A single arginine stands among the leucines, valines and glycines of this binding site, a long, charged side chain beside a largely nonpolar surface. It belongs to the target, a thiamine-binding protein domain-containing protein from Thermococci.

The target sequence is: MGVIIEFVIVPLGELSLSKYIAHVVKLLEGKRVKYQLTPMGTIIEVPTLREGLKIVEEAHEAMFALGAKRVSTTIRIDDRRDKDRKMEDKVKSVFEKVRGDKD

The starting design, a helical minibinder of 67 residues, is: SEEEAARRAQARLDRARFERLDRRLRAGGPRMREEAEPFRREFEGLPVEARSLFVAMFAINVDYLLN

All structures and binding outcomes here come from a model, and none has been measured.

The binder's third helix supplies most of the starting interface, meeting target residues that include Val10, Leu17, Ile21 and that arginine, Arg70. Its second helix lies along the target from Leu15 to Ser18. Each mutant makes one substitution in the best design so far and is compared with it.

What does Ala50→Glu do in the binder's third helix, where the alanine just grazes target Leu37? Predicted binding is weaker, so alanine stays. The glutamate reaches target Ile21, but this brings a charge against a hydrophobic side chain, and the cost of shedding water probably outweighs the added contact.

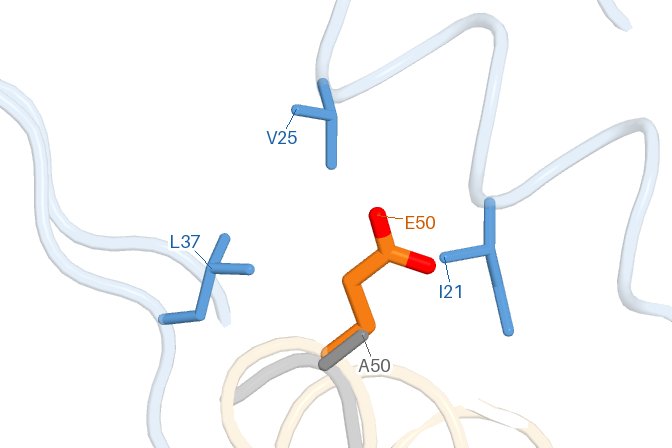
Ala50→Glu is shown with the old side chain in gray, the new one in orange, and target Ile21, Val25 and Leu37 in blue. In every panel, a dashed line is a polar contact in that particular model; a bond that most other predictions lack is treated as absent in the text.

How does Leu46→Gln fare in a binder loop, where the leucine lightly brushes target Ser18 and Ile21? The result is a predicted loss. The mutant cannot be placed reliably on the target, so its contacts offer no explanation, though the leucine may help hold the loop in shape.

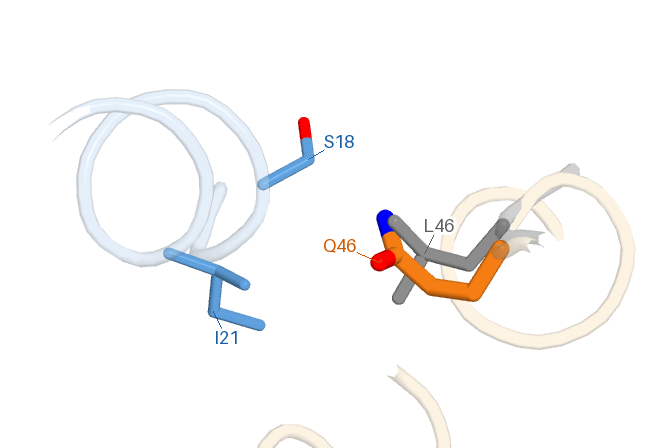
Leu46→Gln is laid onto the earlier design's pose, beside target Ser18 and Ile21.

What about Asp14→His in the first helix, where the aspartate only skims target Pro39? Predicted binding is about the same, and the substitution is set aside. Histidine rests more fully against the proline, while binder Met57 loses contact with target Leu17. The changes may cancel, or both may matter little.

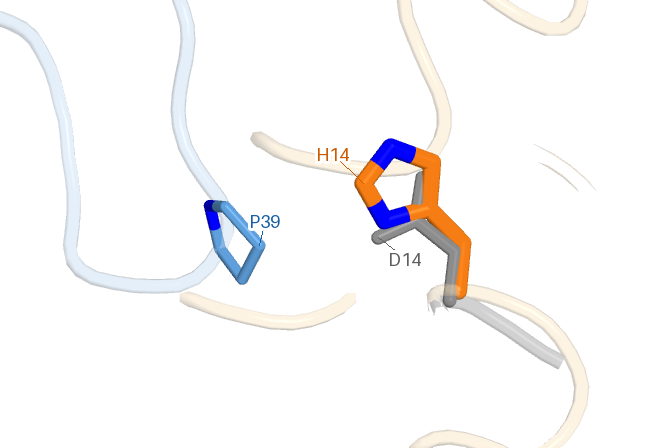
Asp14→His appears next to target Pro39.

What happens with Phe39→His in the second helix, where the phenylalanine lies against target Leu15 and Leu17? This is a predicted gain, and the mutant becomes the best design so far. Histidine still meets both leucines and adds a hydrogen bond to the backbone of target Glu14. A flat ring with polar nitrogens seems to suit a spot where greasy side chains sit next to available backbone.

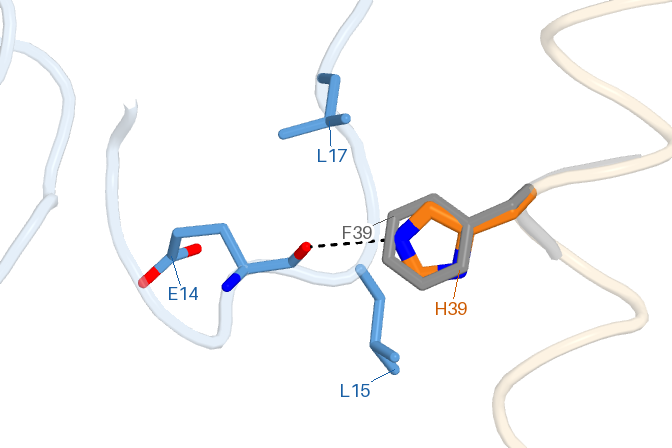
Phe39→His is shown with target Glu14, Leu15 and Leu17.

How does the interface respond to Asn61→Gln in the third helix? The asparagine hydrogen-bonds to the backbone of target Gly13 and Glu14. Predicted binding is stronger, and Gln61 is carried forward with His39. Glutamine preserves those bonds and also nestles against target Leu12 and Gly13, so its extra methylene probably lets the same amide fit the loop more snugly. Nearby, binder Pro38 takes over from binder Glu35 against target Leu15.

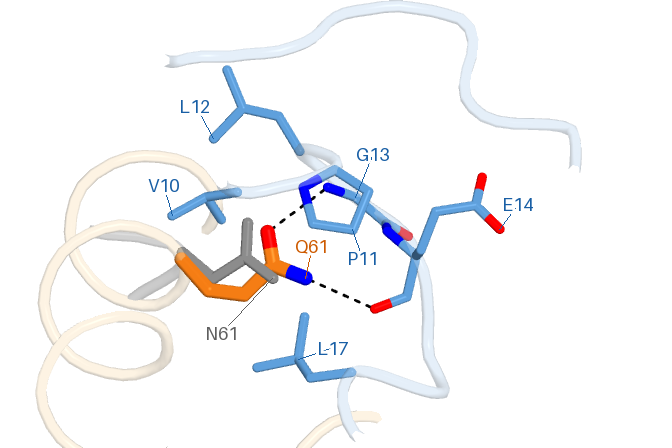
Asn61→Gln is shown with the old binder laid onto the new pose, near target Leu12, Gly13 and Glu14.

Does Ile60→Val make a difference next door, where the isoleucine touches Val8 and Val10 on a target strand? The prediction hardly moves, and isoleucine stays. The shorter valine keeps only the contact with target Val10, which suggests that reaching Val8 contributes little.

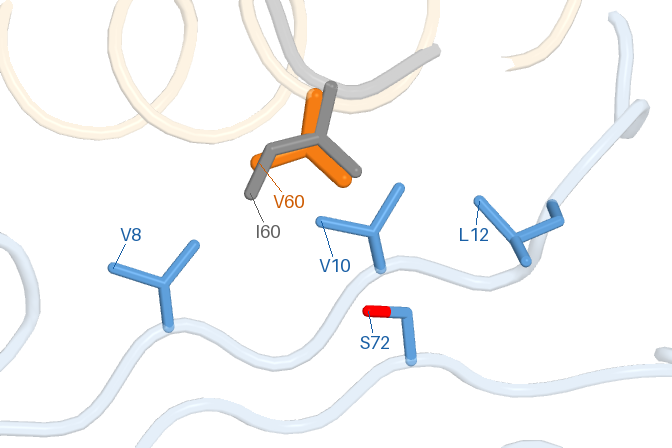
Ile60→Val is drawn with target Val8, Val10, Leu12 and Ser72.

What follows from Met57→Arg, in the middle of the third helix? The methionine sits among target Val10, Leu17 and Ile21. The predicted loss is large, and the model settles on no dependable arrangement of the complex. Arginine is long and flexible like methionine, but its charged tip is presumably hard to accommodate in this hydrophobic patch.

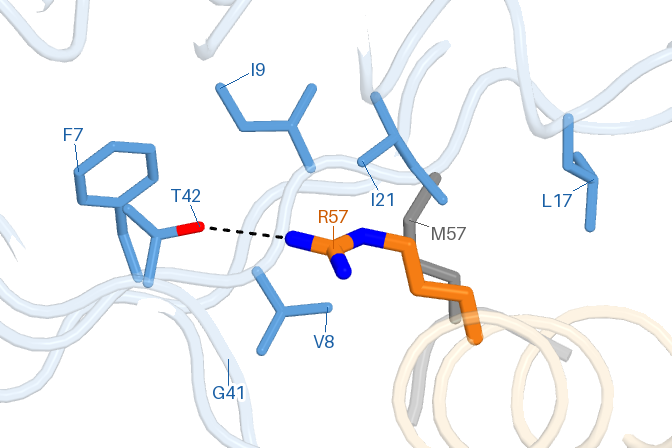
Met57→Arg is shown with target residues including Val8, Ile9, Leu17 and Ile21.

Where does Gln61→Tyr lead? The binder's glutamine touches target Leu12 and Gly13 and bonds to the backbone of Gly13 and Glu14. Predicted binding weakens, so glutamine remains. Tyrosine contacts target Val10 and Leu12 and keeps the bond to Glu14, but loses the one to Gly13. Binder Tyr64 also parts from target Gly13 and Arg70, and binder Pro38 from target Leu15. The bulky ring probably disturbs the fit more than a new bond from binder His39 to the target's Leu15 backbone can repay.

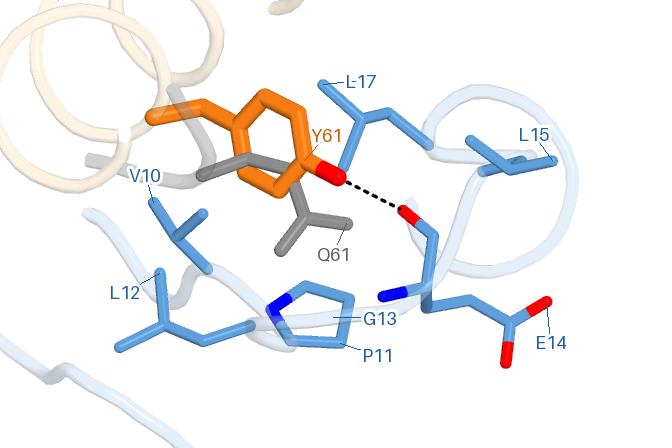
Gln61→Tyr appears with target residues including Val10, Leu12, Gly13 and Glu14.

What is the effect of Leu65→Ser, near the end of the third helix, where the leucine has only a glancing contact with target Gly13? Predicted binding is much weaker. Serine makes no lasting contact with the target, and binder Gln61 shifts, trading its close fit against target Gly13 for contact with Val10 and a backbone bond to Pro11. These changes hardly explain so large an effect. Leucine may support the binder's own structure, since serine is less hydrophobic and a poorer helix former.

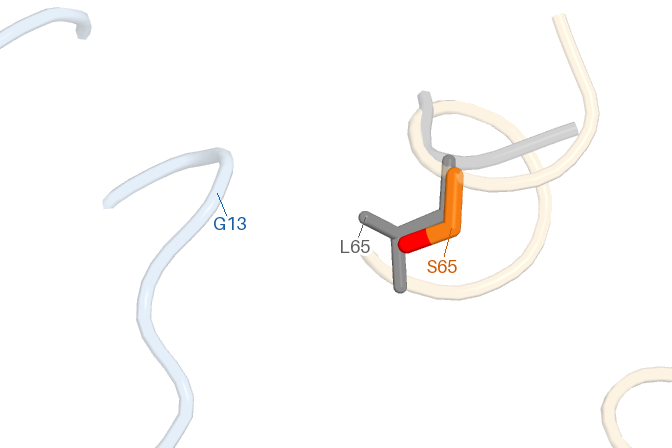
Leu65→Ser is shown beside target Gly13.

How does Met57→Tyr compare with the methionine lodged among target Val10, Leu17 and Ile21? It brings a large predicted loss, with no trustworthy placement of the binder. Since both arginine and the uncharged tyrosine do poorly, charge is unlikely to be the whole story. Each is larger than methionine and has a polar end, and the patch may need something slimmer and nonpolar.

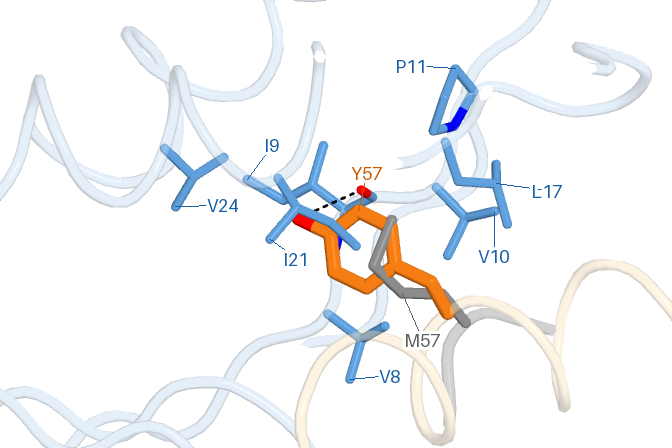
Met57→Tyr is drawn with target residues including Val10, Leu17 and Ile21.

What comes of Glu35→Tyr in the second helix, where the glutamate now scarcely reaches target Leu15? The predicted gain is large, and Tyr35 joins His39 and Gln61 in the best design so far. The tyrosine settles against that leucine, and its broad ring likely covers the hydrophobic side chain far better than a carboxylate can. The gain comes even though binder Gln61 no longer fits closely against target Gly13.

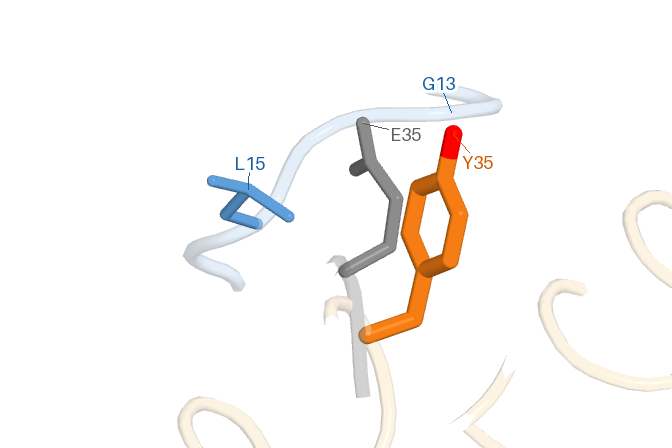
Glu35→Tyr is shown with target Gly13 and Leu15.

Does Glu49→Gln matter early in the third helix, where the glutamate makes faint contact with target Leu37? Predicted binding is essentially unchanged, and glutamate is retained. Glutamine touches the leucine just as lightly, so the charge here appears to count for little.

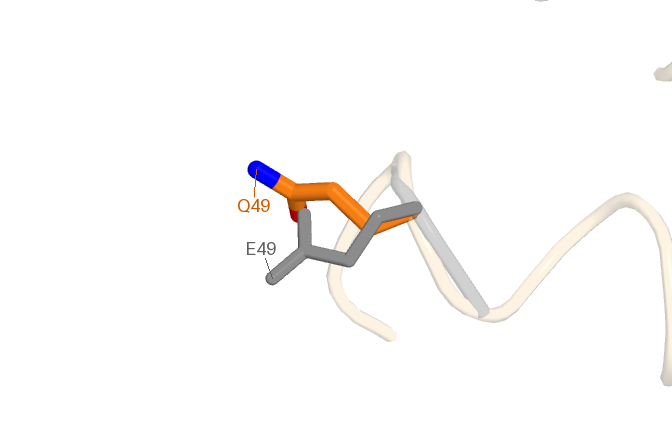
Glu49→Gln is shown with no target residue close enough to draw.

What does Tyr64→Arg do late in the third helix, where the tyrosine leans on target Leu12, Gly13 and Arg70? Predicted binding falls sharply. Of those close contacts, the new arginine keeps only Leu12, and it puts a positive charge near target Arg70. Binder Gln61 also loses its contact with target Leu12 and its bond to the Gly13 backbone. Repulsion and the missing ring plausibly combine to loosen this end of the interface.

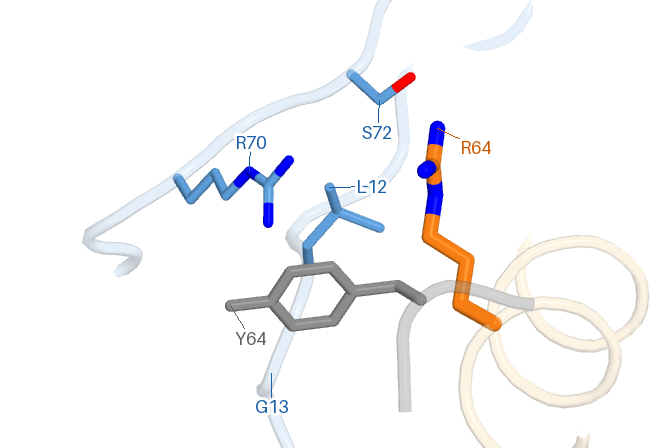
Tyr64→Arg appears with target Leu12, Gly13, Arg70 and Ser72.

And Glu2→Phe, at the start of the first helix, where the glutamate has no consistent contact with the target? There is no clear predicted gain or loss, and the substitution is dropped. Phenylalanine finds no partner either, apparently being too far from the interface.

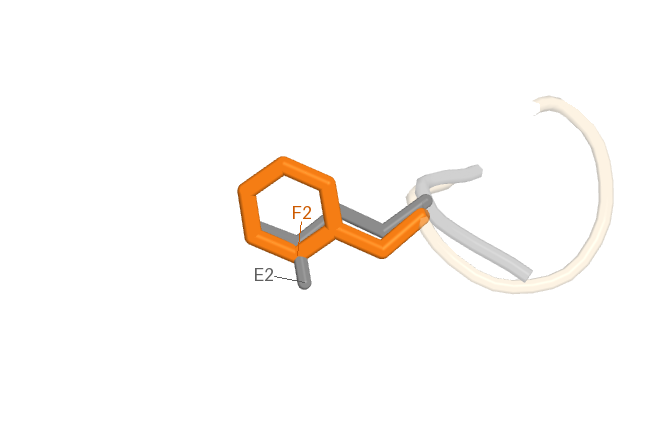
Glu2→Phe is shown without target residues, as none lies nearby.

How does Leu46→Tyr turn out? In the best design so far, this loop leucine just brushes target Ser18. The answer is a predicted loss. Tyrosine presses against target Ser18 and Ile21, and binder Gln61 gains a bond to the backbone of target Pro11, but binder Leu53 loses its hold on Ile21. The ring may displace a better-fitting neighbor. With glutamine also unfavorable here, leucine's shape and nonpolar character both seem useful.

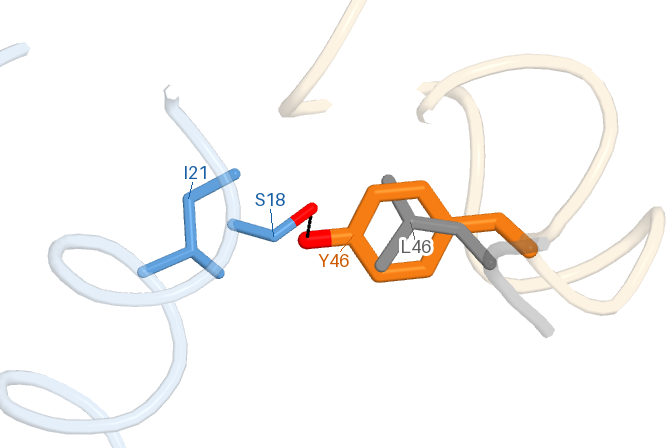
Leu46→Tyr is drawn beside target Ser18 and Ile21.

What results from Phe54→Glu in the third helix, where the phenylalanine covers target Leu17 and Ile21? Predicted binding is far weaker. Glutamate still reaches Leu17 but loses Ile21, and a new contact between binder Gln10 and target Pro39 does not compensate. The likely cause is the exchange of a large nonpolar surface for a charge in a hydrophobic part of the interface.

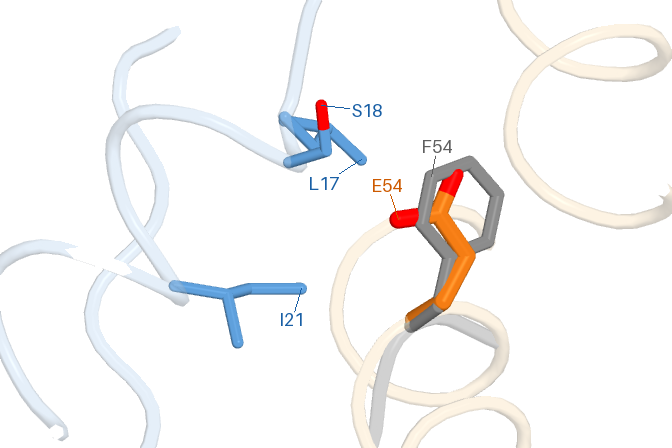
Phe54→Glu is shown with target Leu17, Ser18 and Ile21.

Does Ala9→Met alter anything in the first helix, where the alanine has no regular partner on the target? Predicted binding stays about level, and alanine is kept. Even with its longer reach, methionine forms no persistent contact, which probably explains the indifference.

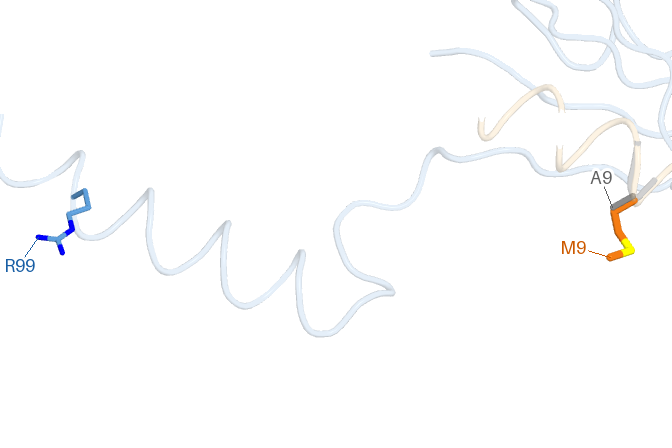
Ala9→Met appears with target Arg99.

The best design overall carries Glu35→Tyr + Phe39→His + Asn61→Gln. Its predicted binding is much stronger than that of the starting design, and its interface is modelled with confidence.

Its sequence is: SEEEAARRAQARLDRARFERLDRRLRAGGPRMREYAEPHRREFEGLPVEARSLFVAMFAIQVDYLLN

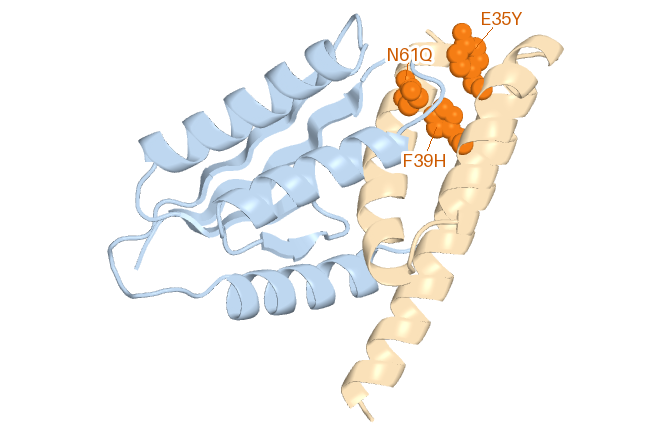
The whole final complex is shown with the target in pale blue, the binder in pale orange, and the side chains that differ from the start as orange spheres.

The predictions favor a binder that meets this target with a hydrophobic center. Binder Leu53, Phe54, Met57 and Ile60 together cover target Val10, Leu17 and Ile21. Methionine is preferred at 57 and the nonpolar ring at 54, while 60 tolerates the smaller valine. Binder Glu42 hydrogen-bonds to target Ser16 and Ser18, and binder Ser52 meets target Thr38 and Pro39, though no mutant tests these two or Leu53.

Along the target loop from Leu12 to Leu15, the predictions favor side chains that cover the leucines or bond to the backbone. On the binder, that means tyrosine at 35 and 64, glutamine at 61 and histidine at 39. The histidine's backbone bond is not evident in the final model, so the reason for its advantage remains tentative.

The predictions disfavor charges against the hydrophobic patch, a positive charge beside target Arg70, and bulky rings at binder positions 46, 57 and 61. Substitutions tried in the first helix make little difference. The binder's leucines at 46 and 65, however, are worth keeping: a residue can have very little contact with the target and still matter to predicted binding.